The target was a Holliday junction resolvase, or possibly one domain of it: MNIKRVFCVDCYEWKELADLEPFAEAPGNLYCEDCGCLLIEVEDNKSVEFEFWLPRNTKNKKLNMVINSNDRDHNKVTGHMVSRIRKLAAYETKAKKDKHMLPFSPKRPCHLTVTVYKPTRRRLDTPNLYPTVKPLVDGMTEAGIWTDDNDNVIKSTKFQLGGLSGKKGFYKFVLTIEEEKDNV

The starting design was a 63-residue minibinder: DEEEELLEAARRMVARIARKGLSRTDAFPELFPELMRYAEEQGVSLEFVDIAFDEFLEAFYGQ

Folding the sequences together gives this model.
Amino acid sequence: MNIKRVFCVDCYEWKELADLEPFAEAPGNLYCEDCGCLLIEVEDNKSVEFEFWLPRNTKNKKLNMVINSNDRDHNKVTGHMVSRIRKLAAYETKAKKDKHMLPFSPKRPCHLTVTVYKPTRRRLDTPNLYPTVKPLVDGMTEAGIWTDDNDNVIKSTKFQLGGLSGKKGFYKFVLTIEEEKDNV
Amino acid sequence: DEEEELLEAARRMVARIARKGLSRTDAFPELFPELMRYAEEQGVSLEFVDIAFDEFLEAFYGQ
């Protein structure tokens, strides 16, 4: 039996309801007892996933959007890359997310899995791509995926390999967000 | 000059997307390499690359 939860966007928190058959059979709307705003039903156990294709170009840094912790670029060059990655993530996430999605928050925490697909079979230590993942997450924050990307909201971050990206010169980053379950 | 030509190239590429009806998931990896290869060939500044990138994002993902 799926249990639907209700969320108040003004209070930015989950609201408890009596143990009734409330959501499937209630004809009227539910309103927050504290602020009077309309409560929104949210399905339990829903995961959210976004993928980003980012070009890796070590010869021309103007065209690069994958930053490895071992790179030795000038801070200004890196700053431009960070800005482009963040903007891409913000625009694509805003365009692709469910517009009725409620943000993750300290009251609805989550776990992030980053699956990296490489353009070649070269060895990759995936944590070295954190300098790319950070601006991706920042852009998703701007798009409203979570209220903030701190430890109270994103309880863990896991990096893993997914294989080959299938597109020359491109990494694929798949960010899977899963709501934290009670029996963590 | 090369910077205005890059901006016009970005606009032409956006127009091609509009005619093709590509999904948003597929459009960036299909078109970005062509735009950025053109930028590489023209030798434009980092700041102009960012401007062209912003134009691309707004035109493709904006309203």

The site had two adjoining parts. Binder helix 2 lay against strands and loops bearing target W53, P55, L63, M65, K167 and F170. Helix 3 ran along a helical surface where target H80, R84, K87 and E92 mixed polar groups with the packing faces of L88 and Y91. All structures and binding changes described here were computed, and none was confirmed by measurement.

The first candidate, V44Q, was annotated as preserving predicted affinity. This binder loop residue hydrogen-bonded to target K62 through its backbone, which glutamine did just as valine had. That probably explained the tolerance, and the starting sequence remained the working design.

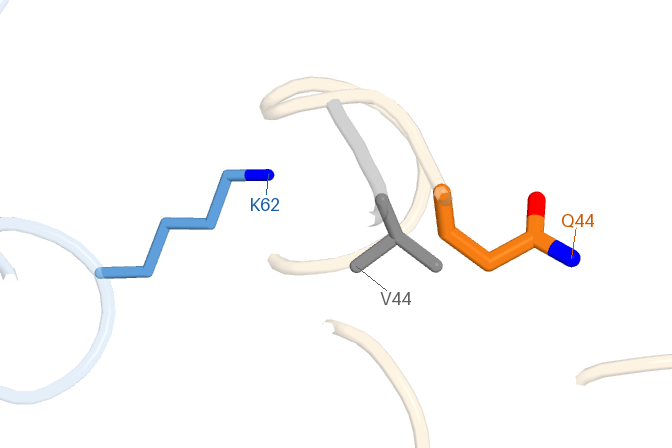
V44Q beside target K62, with the old side chain in gray, the new one in orange and the target in blue. Each close-up shows one of several predicted models, with close polar atoms joined by dashes; the text counts only contacts that most of the models share.

The D50H variant lost much of its predicted affinity. On helix 3, the aspartate had hydrogen-bonded to target H80 and formed a salt bridge with R84. The candidate could not be placed reliably on the target, plausibly because a larger, mostly neutral ring could not replace a carboxylate beside arginine.

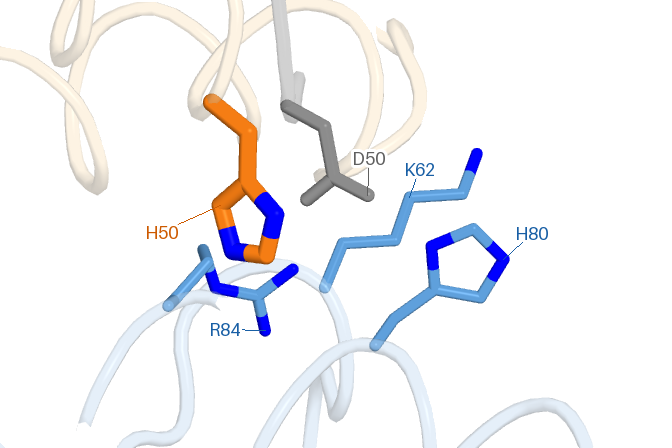
D50H laid onto the earlier pose, with target K62, H80 and R84.

E40A with V44I was predicted to strongly disfavor complex formation. Binder E40 had rested against target L63, while V44 supplied the backbone bond to target K62. Alanine may have given up useful packing, but no dependable complex emerged and the two effects could not be separated.

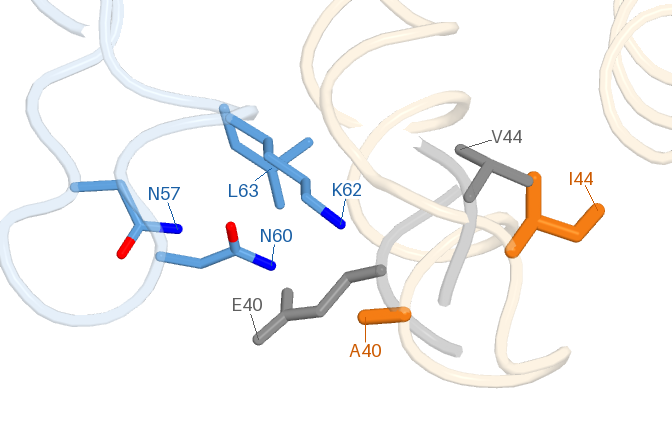
E40A and V44I laid onto the earlier pose, with target N57, N60, K62 and L63.

The candidate carrying R24L and E47Q was annotated as sharply lowering predicted affinity. Binder R24 had leaned on target A95, and binder E47 had only grazed target H80. Both substitutions removed a charge, and the binding mode became uncertain. Such modest contacts did not explain so large a loss.

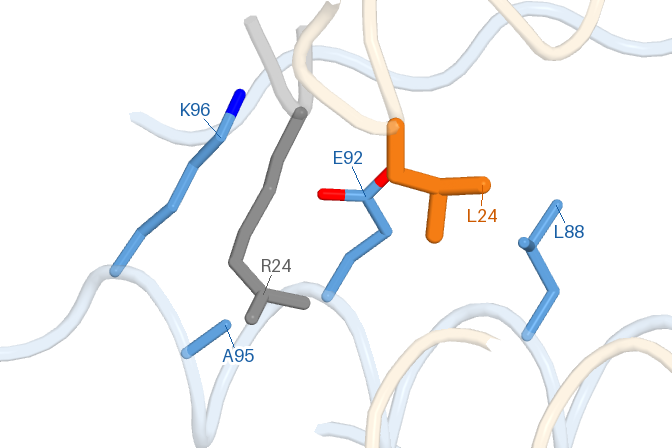
R24L with target L88, E92, A95 and K96.

The variant combining D50E and L57Y lost considerable modelled affinity and had no convincing bound arrangement. Glutamate kept the charge facing target H80 and R84 but extended it by one carbon. Tyrosine put a large ring where leucine had fitted against target K87, L88 and Y91. Either could have upset a close fit.

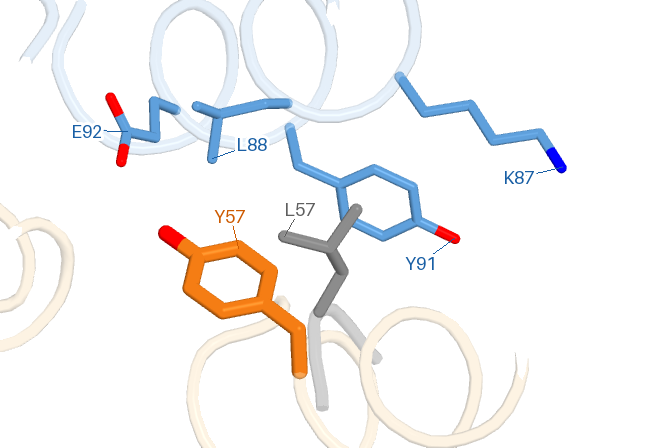
L57Y laid onto the earlier pose, with target K87, L88, Y91 and E92.

F53E was expected to weigh heavily against complex formation. The binder's phenylalanine had nestled among target M65, L88 and R84, and without it the placement was unreliable. Even with an arginine nearby, a carboxylate was probably a poor match for this largely nonpolar patch.

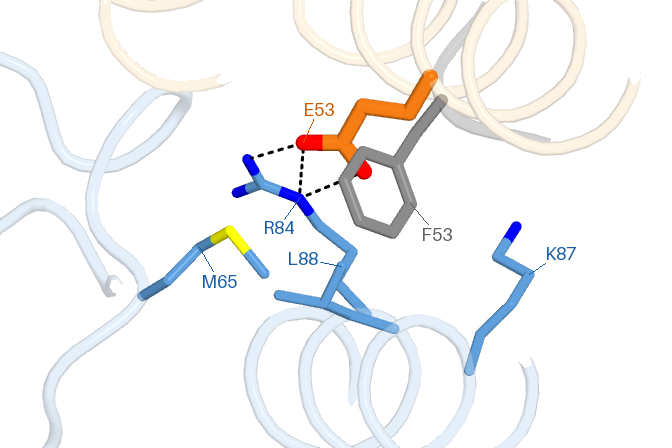
F53E with target M65, R84, K87 and L88.

F32W with F53D was annotated as greatly lowering computed affinity. Binder F32 had covered target P55 and M65, so this candidate enlarged one ring touching M65 and replaced another with an acid. No clear pose resulted. After F53E, the aspartate was the natural suspect, though the tryptophan's own effect stayed unknown.

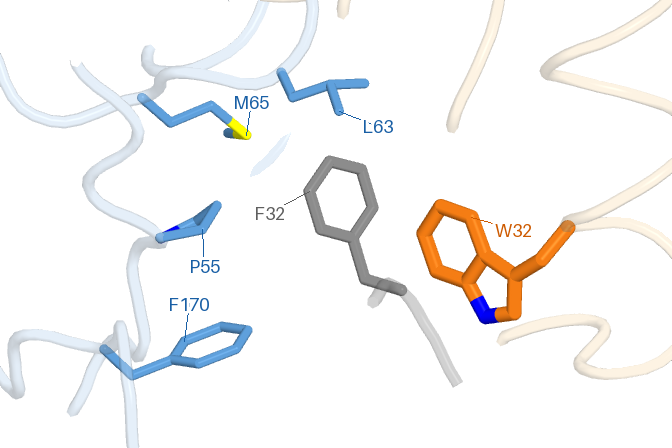
F32W laid onto the earlier pose, with target P55, L63, M65 and F170.

The V49I variant gained substantially in predicted affinity and became the working design. Valine on helix 3 had reached only target K62, whereas isoleucine also met L63 and R84. Its extra carbon appeared to fill space between the target's loop and helix. Elsewhere, binder L35, L46 and Y61 picked up contacts with target L63, K76 and A95, respectively. Some contacts lapsed, including the hydrogen bond from binder E58 to target Y91.

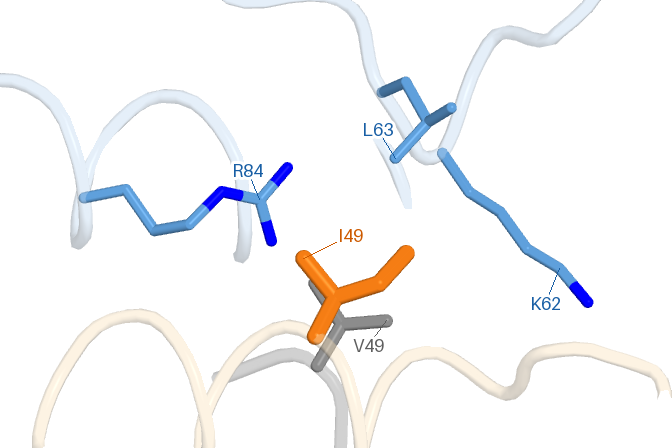
V49I with target K62, L63 and R84.

I49W with Y61I was predicted to make complex formation far less favorable than in the new working design. Tryptophan gained a hydrogen bond to the backbone of target K62 but no longer touched L63. Near the end of helix 3, isoleucine still met target Y91 and E92, but lacked tyrosine's hydrogen bond to E92 and its contact with A95. The cost could have arisen at either position.

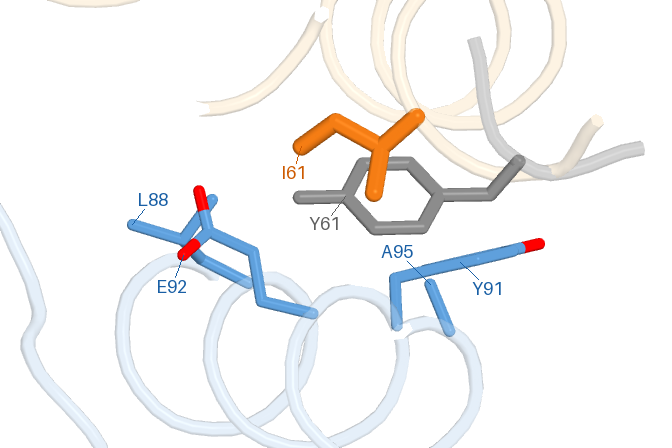
Y61I with target L88, Y91, E92 and A95.

Variant L57A was annotated as markedly lowering predicted affinity. In the working design, this leucine lay against target K87 and Y91. The alanine candidate found no trustworthy placement, suggesting that a methyl group was too short to cover the lysine's hydrocarbon stem and the tyrosine ring.

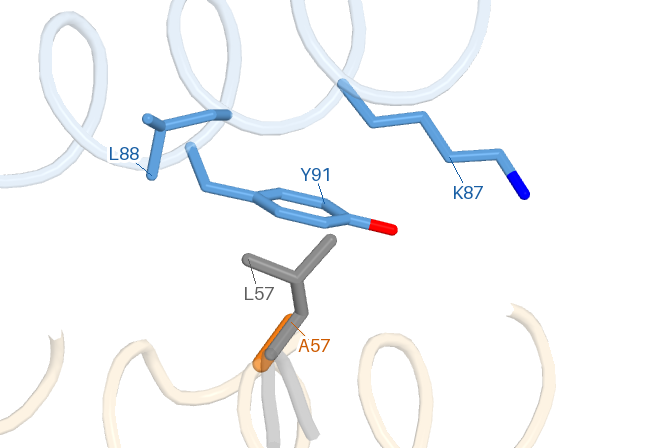
L57A with target K87, L88 and Y91.

The candidate with L46V and D54N lost a great deal of computed affinity. The shorter valine kept contact with target K62 and H80 but let go of K76. Asparagine turned the salt bridge with target K87 into a hydrogen bond, and binder I49 also parted from target R84. Thinner packing and weaker charge pairing along helix 3 may both have contributed.

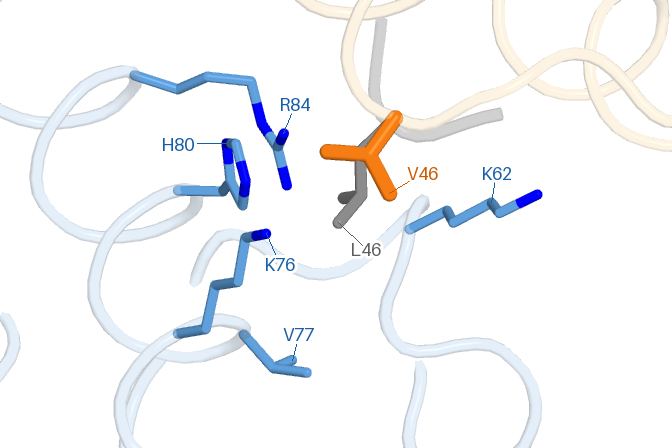
L46V with target K62, K76, V77, H80 and R84.

F53H was predicted to strongly disfavor complex formation. Histidine retained contact with target M65 and R84 but lost K87 and L88. Together with the acidic substitutions, this suggested that the position needed phenylalanine's size and hydrophobicity, and that a smaller, polar ring was insufficient.

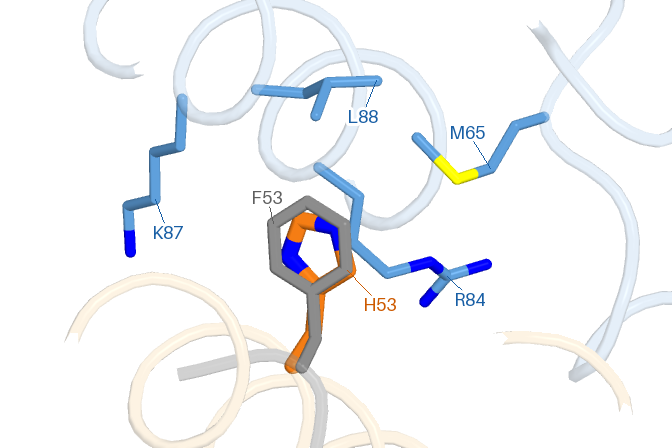
F53H with target M65, R84, K87 and L88.

R24W with F32N was annotated as steeply lowering modelled affinity. Binder R24, which now formed a salt bridge with target E92, gave way to a tryptophan that met target W53, M65 and L88. Asparagine touched only target L63, abandoning the phenylalanine's contacts with P55, M65 and F170. The binder shifted, and its F28 left target L88. The new contacts apparently did not compensate for those lost.

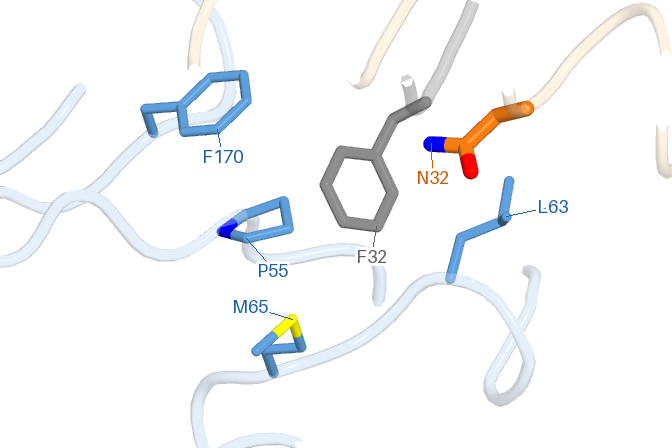
F32N with target P55, L63, M65 and F170.

The variant combining P29I and P33R gained predicted affinity, and both substitutions joined the working design. Isoleucine kept the proline's contacts with target K167 and F170 but not W53, which binder T25 now touched. Binder F28 also met target P55. Arginine merely brushed target K168, from a position with no steady contact before. Proline constrains the backbone and cannot donate a helical hydrogen bond, so removing both may have let helix 2 settle better. Neither substitution was tested alone.

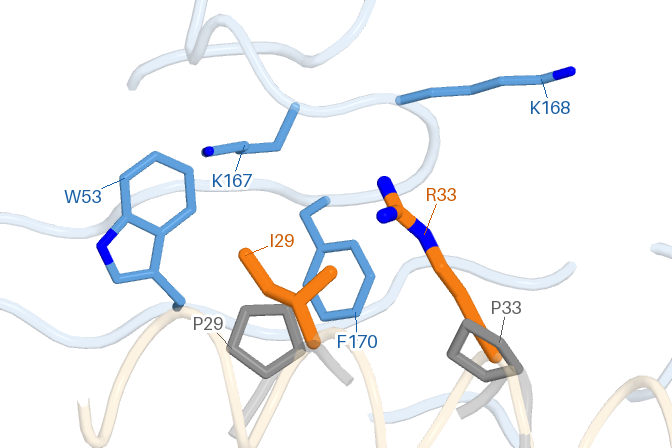
P29I and P33R with target W53, K167, K168 and F170.

F32M with M36I was expected to leave complex formation essentially unaffected and was not carried forward. Methionine kept the phenylalanine's contacts with target P55 and L63 while trading M65 for F170, and binder position 36 still touched target L63. A flexible nonpolar chain seemed able to stand in for the ring.

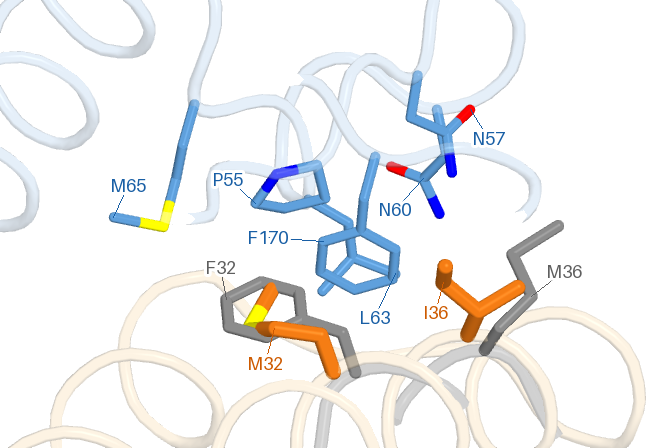
F32M and M36I with target P55, N57, N60, L63, M65 and F170.

Variant L31F was annotated as preserving computed affinity, leaving the working design unchanged. Neither side chain at this helix 2 position made a lasting contact with the target, so the added bulk presumably had nothing there to engage.

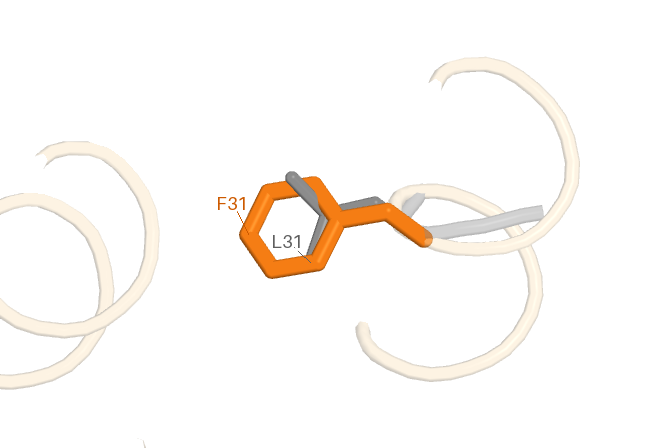
L31F, with no target residue close enough to be drawn.

The M36I variant kept about the same predicted affinity and was not adopted. Isoleucine rested on target L63 as methionine had, suggesting that either nonpolar shape served.

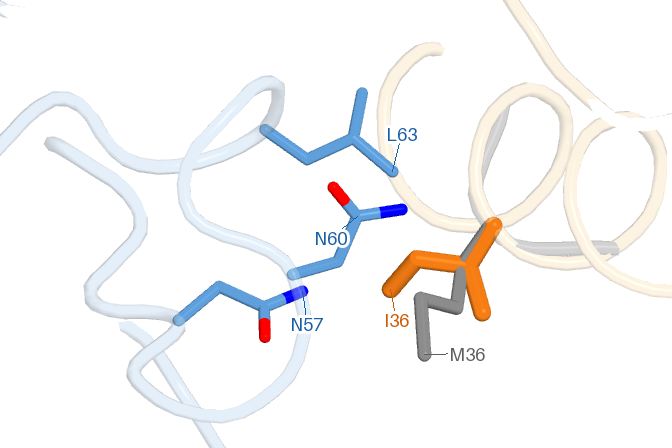
M36I with target N57, N60 and L63.

The best design overall carried P29I, P33R and V49I, had a confidently modelled interface, and was predicted to bind far better than the start: DEEEELLEAARRMVARIARKGLSRTDAFIELFRELMRYAEEQGVSLEFIDIAFDEFLEAFYGQ

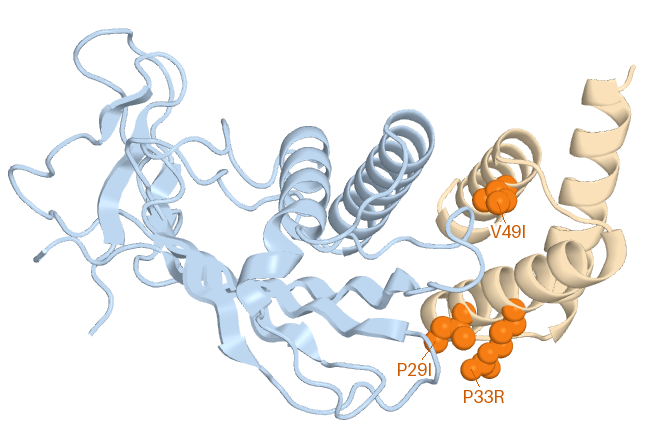
The whole final complex, with the target in pale blue, the binder in pale orange and the side chains from P29I, P33R and V49I as orange spheres.

For this target, the predictions favored close nonpolar packing along binder helix 3. The clearest preferences were isoleucine at 49 between target K62, L63 and R84, phenylalanine at 53 against target M65 and L88, and leucine at 57 against target K87 and Y91. They also favored aspartate at 50, facing target H80 and R84. Binder L46, the D54 salt bridge and the hydrogen-bonding Y61 ring looked worth keeping, though that evidence came only from paired substitutions.

On helix 2, the predictions favored isoleucine at 29 and arginine at 33 together over the prolines. Beside the untested F28, positions 32 and 36 accepted more than one nonpolar side chain against the surface around target P55 and L63. The changes they most clearly argued against were acidic or polar residues at binder position 53, histidine at 50 and shortening 57 to alanine.